The target is a type II toxin-antitoxin system death-on-curing family toxin from Sphingosinicellaceae.

Target sequence: MAEAIALPPLQAILDLHRQSIERFGGSHGLRDSGAVEAALARAEQLLAYGGPDVGIHAVAAAVGYSLAKIRHPFVDGNNRVAWFTMFVILRLNGFYLDAREVDATAVVLGVADGSVDEISLVTFLQANSWRVRA

Starting nanobody, numbered sequentially rather than by an antibody scheme: QVQLQESGGGLVQAGGSLRLSCAASGSPIDENPMTWYRQAPGKQREWVATMNYRDIKNYASSVEGRFTLSRDNAKNTVYLQMNSLKPEDTAVYYCNLFYGPKFYWGQGTQVTVSS

Modelled complex:
Amino acid sequence: MAEAIALPPLQAILDLHRQSIERFGGSHGLRDSGAVEAALARAEQLLAYGGPDVGIHAVAAAVGYSLAKIRHPFVDGNNRVAWFTMFVILRLNGFYLDAREVDATAVVLGVADGSVDEISLVTFLQANSWRVRA
Amino acid sequence: QVQLQESGGGLVQAGGSLRLSCAASGSPIDENPMTWYRQAPGKQREWVATMNYRDIKNYASSVEGRFTLSRDNAKNTVYLQMNSLKPEDTAVYYCNLFYGPKFYWGQGTQVTVSS
Repeated sequence: MAEAIALPPLQAILDLHRQSIERFGGSHGLRDSGAVEAALARAEQLLAYGGPDVGIHAVAAAVGYSLAKIRHPFVDGNNRVAWFTMFVILRLNGFYLDAREVDATAVVLGVADGSVDEISLVTFLQANSWRVRA
Repeated sequence: QVQLQESGGGLVQAGGSLRLSCAASGSPIDENPMTWYRQAPGKQREWVATMNYRDIKNYASSVEGRFTLSRDNAKNTVYLQMNSLKPEDTAVYYCNLFYGPKFYWGQGTQVTVSS
């Protein structure tokens, strides 16, 4: 039986946003909690169709893309929260996301401005994560 | 400007081996992830394997154990050694490089595995 893919609860994403604002600056605020729920629902949909080695990177990308490009649920910090949420999703599922800071910044800004599409974000995550167990 | 060129494709019998090369210019391969994709006729492009900036390698489950990534930094080239080839490995193989925020693609190299 395939191992279940774990997703963070809504509150964890909200906590990531709060901590991100406290640590790196910007304005607090949540415009639309339904938008965060919709991003997680997108991930649930992909779980039904994803394969073992592509499924988790696609799941993480779907949430990150939704937060940074499509929905913008927060007043500020959507890009940083998108990155941290993808990191958490991958980490919960046995992958460590590790990219040079300049590349992490560039890919999320590219998502936000439309130069990096969701499939390309999956490519980035596949290139910059690895299993954490031997 | 970044340019990528694949080579090494060809026709091979099932069980055979090929080594693909992806030569990069305009970006050092040891600073940016290099990814192989493939696309079979009538199918969507499929991720195959990636080598990241720390020389960590990830493979799709369909190729793990059969395909091996390596690189030669002096030639700014990444290799995909493909062993135990199967007819379902038949595809055009593309290499890809992220050099932020752009992804660069090669023209592709055809791999055909006959039964």

Every structure and outcome here is a model's prediction, not an experimental measurement.

With the swaps G100W and F103T, predicted binding suffers badly against the starting design, our running best. Both sit in the binder's CDR3 loop, where G100 only grazes the target's A106, while F103 lies against the target's V116, S120, T123 and F124. The mutant cannot be placed reliably on the target. Threonine may cover too little of that largely hydrophobic patch, or tryptophan may find no room.

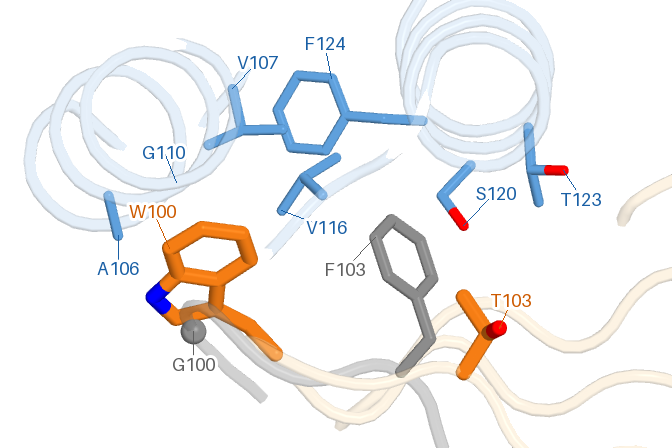
G100W and F103T near target A106, V116, T123 and F124, with old side chains gray, new ones orange and target residues blue. Only one of the repeated predictions is pictured each time, with dashes for its possible hydrogen bonds; only those that persist from model to model count as bonds in the text.

There is reason to expect that P33V, Y53K and G100E together make binding much weaker. In the running best, P33 of CDR1 skims the target's A127 and N128, while Y53 of CDR2 hydrogen-bonds to the target's D98 and rests on its A99 and R100. The mutant yields no dependable structure. Lysine gives up the ring and may bring positive charge too near R100, but either other swap could be responsible.

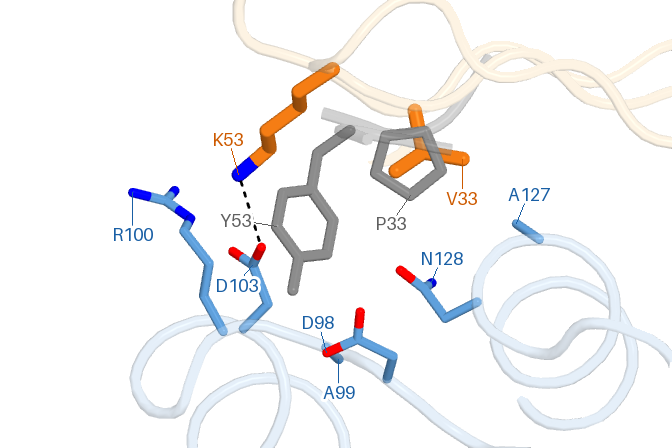
Y53K and P33V beside target D98, A99, R100, A127 and N128.

The N52V, N58H and F98L mutant shows sharply reduced predicted binding. In CDR2, N52 lightly touches the target's A127 and W130, and N58 lies on W130 while hydrogen-bonding to the target's backbone at S129. F98, in CDR3, meets the target's helical residues D103, A106, V107 and F124. The swaps could disturb both regions at once, though the mutant's placement is too uncertain to tell.

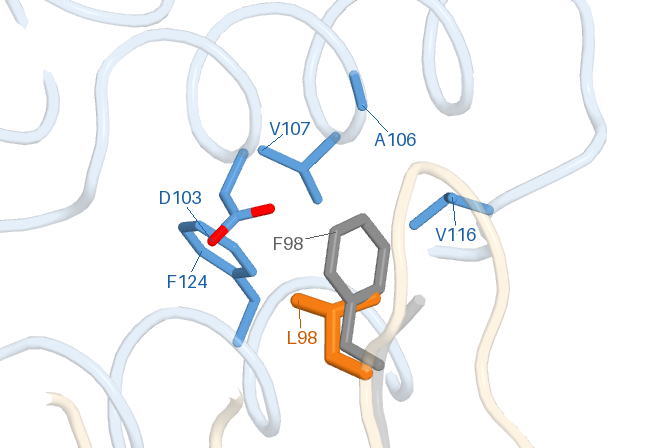
F98L, laid onto the earlier design's pose, among target D103, A106, V107 and F124.

If Y53S and F103M are tested together, they should come out behind the running best. Each removes an aromatic ring from the interface. Serine keeps a hydroxyl but is probably too short to reach the target's D98, and flexible methionine may fit less snugly against the target's V116 and F124. With no trustworthy complex to inspect, both ideas remain inferences.

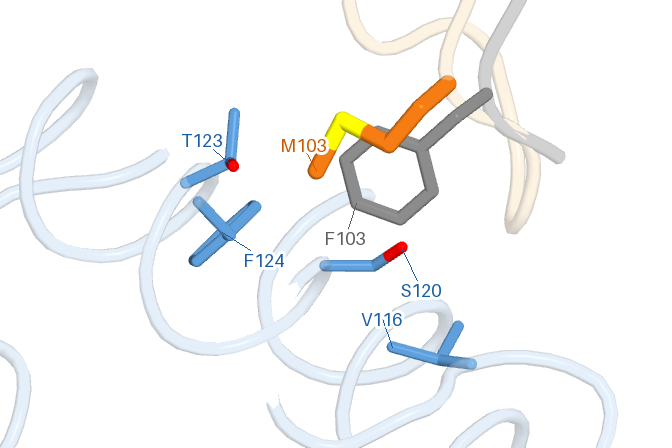
F103M facing target V116, S120, T123 and F124.

As for Y53F, R54M and F103W, predicted binding suffers heavily. The first two swaps remove the hydroxyl that hydrogen-bonds to the target's D98 and the positive charge that forms a salt bridge with it. The third enlarges the binder's ring beside the target's F124. Leaving D98 without its polar partners is a plausible cost, but the model finds no convincing arrangement to check this against.

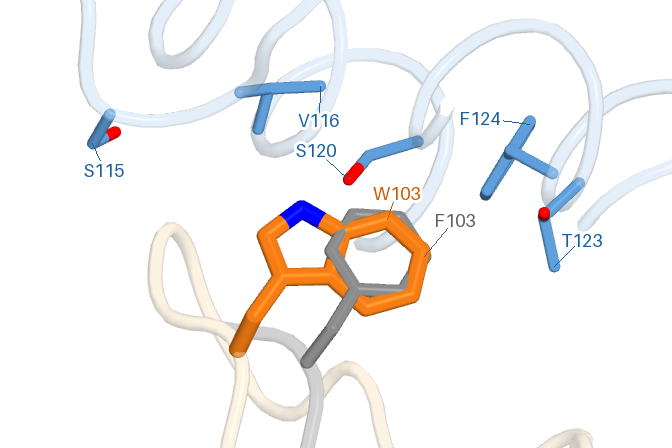
F103W near target S115, V116, T123 and F124.

We can expect F103L alone to make binding weaker. Here the loss belongs to a single position, although the mutant's own contacts cannot be read with confidence. Leucine is hydrophobic too, so that property is apparently not enough. With CDR3 as it stands, the broad, flat ring may be needed to cover the target's V116, S120, T123 and F124.

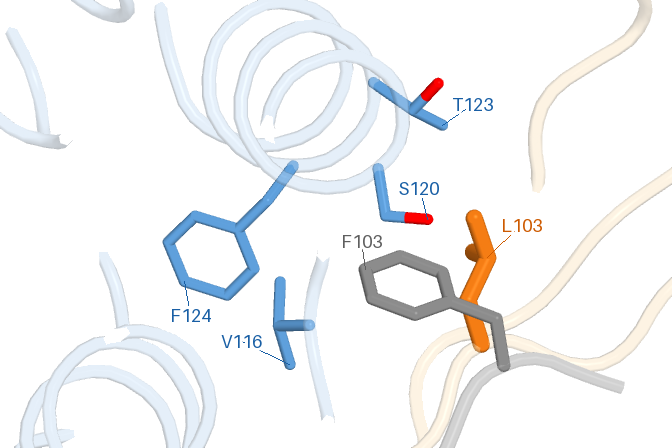
F103L against target V116, S120, T123 and F124.

The I56R, N58S and P101I mutant shows essentially unchanged predicted binding. R56 lies against the target's W130, as isoleucine does. S58 also stays on W130, but its hydrogen bond goes to the target's backbone at R131 instead of S129. In CDR3, I101 settles on the target's A106, which proline only brushes, while the binder's F98 loses that contact. The binder's W47 gains the target's H57 and F95, and its T50 bonds to the target's Q126 backbone. Gains and losses may cancel, and none of these swaps is kept.

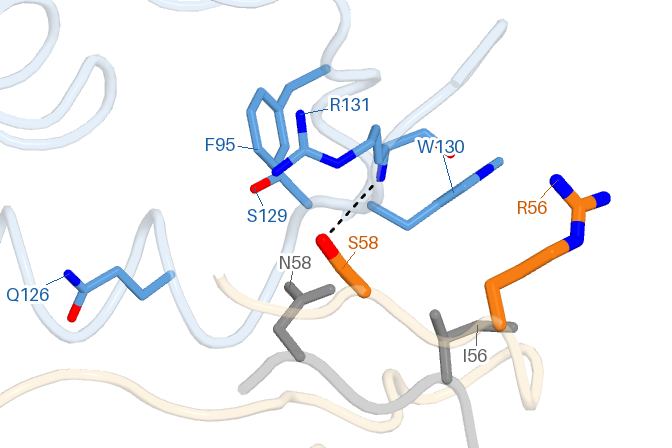
N58S and I56R by target S129, W130 and R131.

Put to the test, N52T with N58S should come out far ahead of the running best. T52, like asparagine, makes only glancing contact with the target's A127 and W130, and now with S129 too. S58 again trades the S129 backbone bond for one to R131, and the binder's T50 again bonds to the Q126 backbone, while its F98 loses the target's A106 and V107. Compact hydroxyl side chains may let CDR2 sit better along the target's strand at S129 to R131. Neither swap is tried alone, so they share the credit, and both are carried forward.

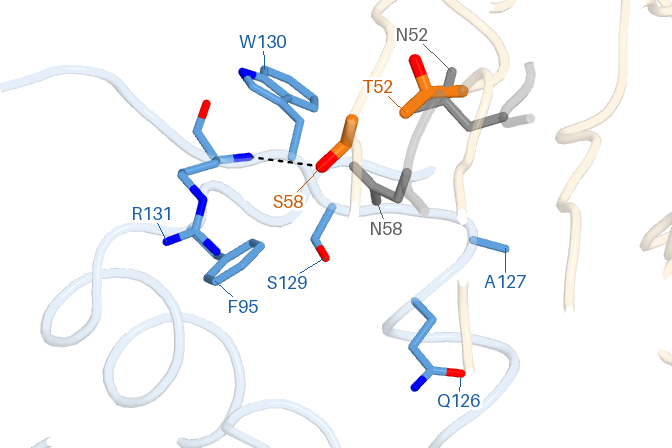
N58S and N52T alongside target Q126, A127, S129, W130 and R131.

With P101I alone, predicted binding is about the same. P101 by now rests on the target's A106. Isoleucine keeps that contact and extends to the target's D103, and the binder's W47 picks up the target's F95. The added contacts bring no evident benefit in this setting, so proline stays.

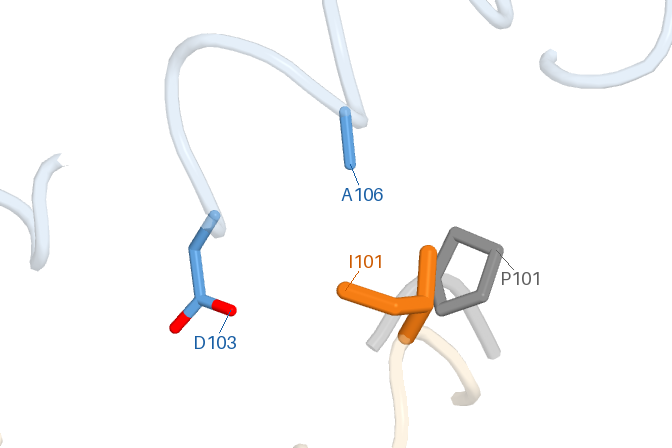
P101I next to target D103 and A106.

There are grounds to expect that P33Y makes binding much weaker. P33 sits against the target's A127, on a helix, and the tyrosine mutant has no credible placement. A large ring probably cannot fit where the two proteins come so close, and losing proline's rigidity may also unsettle CDR1.

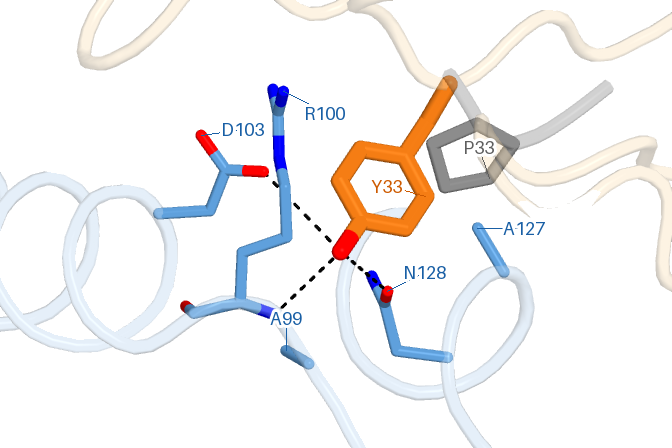
P33Y near target R100, A127 and N128.

The F98M mutant shows improved predicted binding. Methionine keeps phenylalanine's contacts with the target's D103 and F124 and also reaches N128, while in CDR1 the binder's E31 gains a salt bridge to the target's R100. A slender, flexible side chain may follow this helical surface better than a rigid ring. F98M joins N52T and N58S in the running best.

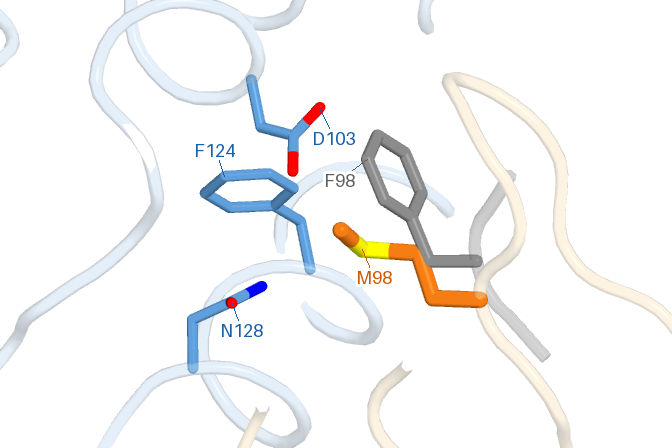
F98M among target D103, F124 and N128.

If P33L, T50Y and I56Y are tested together, they should fall far behind the running best. P33 and T50 both lie against the target's A127, T50 also bonds to the target's Q126 backbone, and I56 leans on the target's W130. All three replacements are bulkier, and no reliable complex emerges. Crowding around A127 would agree with the P33Y result, though no single swap can be blamed.

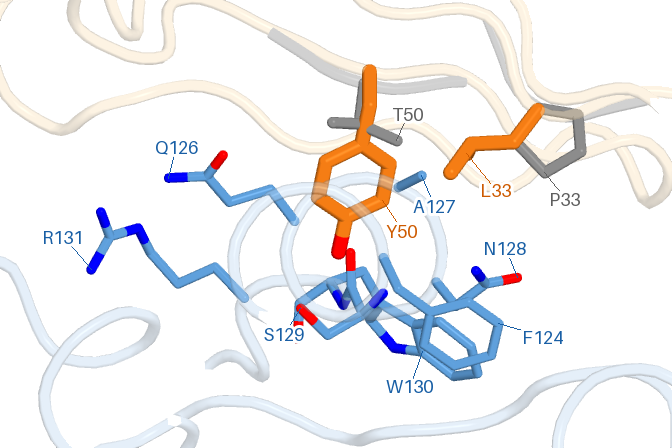
T50Y and P33L, laid onto the earlier design's pose, around target Q126, A127 and W130.

For R54E, Y59W and G100N, predicted binding drops steeply. R54 forms a salt bridge with the target's D98, whereas E54 puts one negative charge close to another. W59 keeps the backbone hydrogen bond to the target's R131, and N100 presses on the target's D103, which glycine scarcely meets. The binder's N32 gains a hydrogen bond to the target's R100 and its T52 closes on the target's W130, but its E31 loses the salt bridge to R100. Repulsion at D98 is the likeliest cause, though it is not isolated.

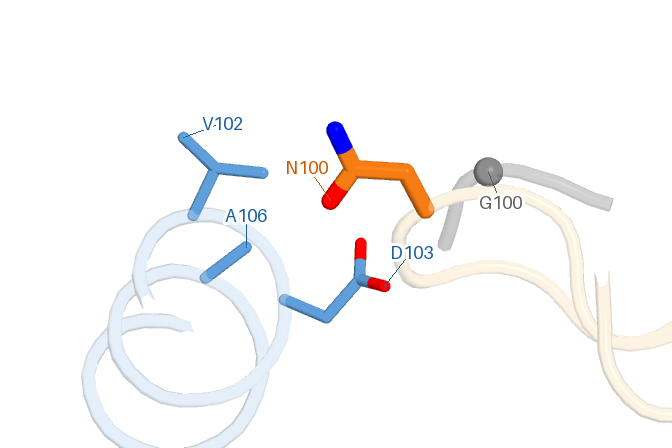
G100N beside target V102, D103 and A106.

P28T, I29V and E31D together can be expected to make binding neither stronger nor weaker. These CDR1 swaps change little: positions 28 and 29 make no lasting contact with the target before or after. The shorter D31 loses the salt bridge to the target's R100 but keeps the backbone hydrogen bond, which suggests that this salt bridge is dispensable. The running best is unchanged.

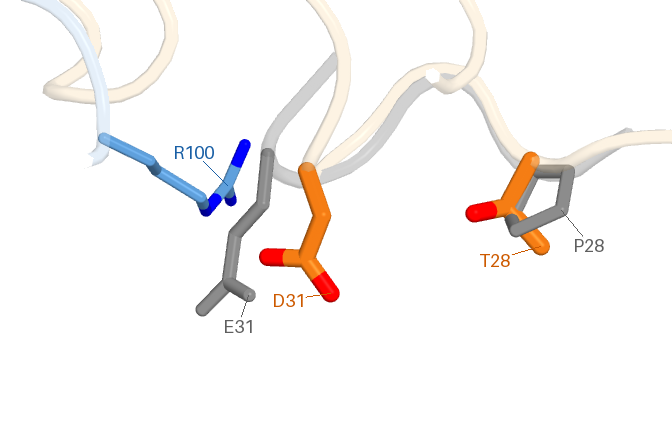
E31D and P28T, shown with target R100.

The P28T, P101I and F103G mutant shows improved predicted binding. T28 stays clear of the target, and G103 gives up phenylalanine's contacts with the target's T123 and F124. Yet I101, replacing a proline that no longer makes steady contact, now lies against the target's D103, A106, V107 and F124. The binder's M98 keeps F124 and shifts from the target's D103 and N128 to T123 and A127. Removing the ring may let CDR3 rearrange so that I101 and M98 cover this surface, something F103L, with proline still at 101, may not have allowed. The three swaps are not separated, and all are kept.

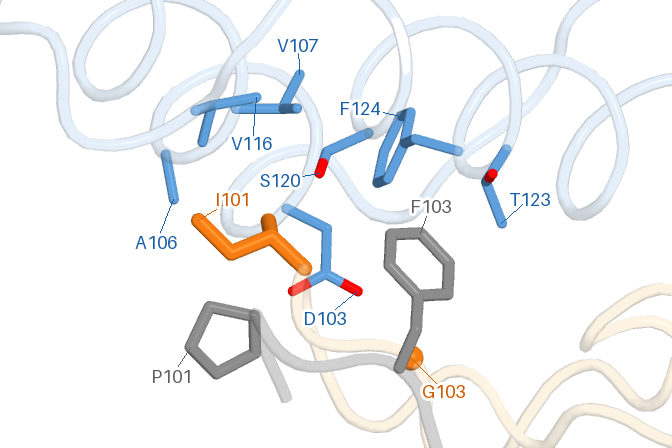
P101I and F103G by target D103, A106, V107, T123 and F124.

The best design overall therefore carries P28T, N52T, N58S, F98M, P101I and F103G. Its interface is modelled with confidence, and it is predicted to bind far better than the start.

Final sequence: QVQLQESGGGLVQAGGSLRLSCAASGSTIDENPMTWYRQAPGKQREWVATMTYRDIKSYASSVEGRFTLSRDNAKNTVYLQMNSLKPEDTAVYYCNLMYGIKGYWGQGTQVTVSS

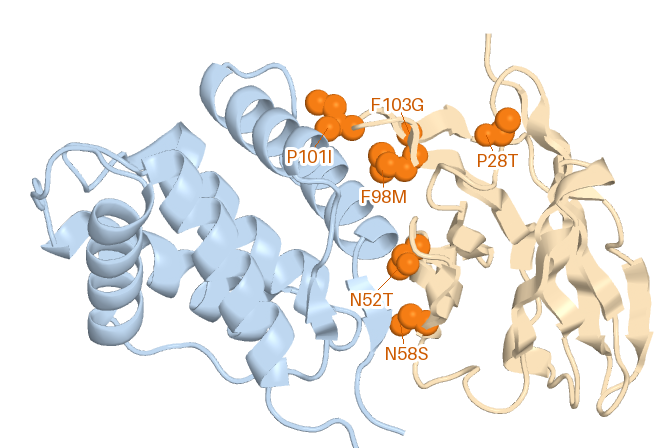
The whole final complex, target pale blue and binder pale orange, with side chains that differ from the start as orange spheres.

The predictions favor a binder that covers the target's helical surface at A106, V107, T123 and F124 with well-fitted hydrophobic side chains. Methionine at binder position 98 helps on its own, and isoleucine at 101 works in the company of glycine at 103. Without that rearranged loop, phenylalanine at 103 is preferred to leucine.

At the target's D98 to R100 loop, they favor polar partners for the acid: the binder's Y53 to donate a hydrogen bond and R54 to supply positive charge. Position 31 appears to matter more for its backbone bond to the target's R100 than for its side chain.

Along the target's Q126 to R131, they favor compact residues: P33 and T50 against A127, the T52 and S58 pair, and I56 on W130. The binder's S58 and Y59 hydrogen-bond to R131, and its framework adds Y37 at Q126, W47 at H57, F95 and Q126, and a salt bridge from E64 to R131, although these framework residues are never varied. The things to avoid appear to be bulk beside the target's A127, negative charge beside its D98, and stripping hydrophobic cover from its F124 without supplying a replacement.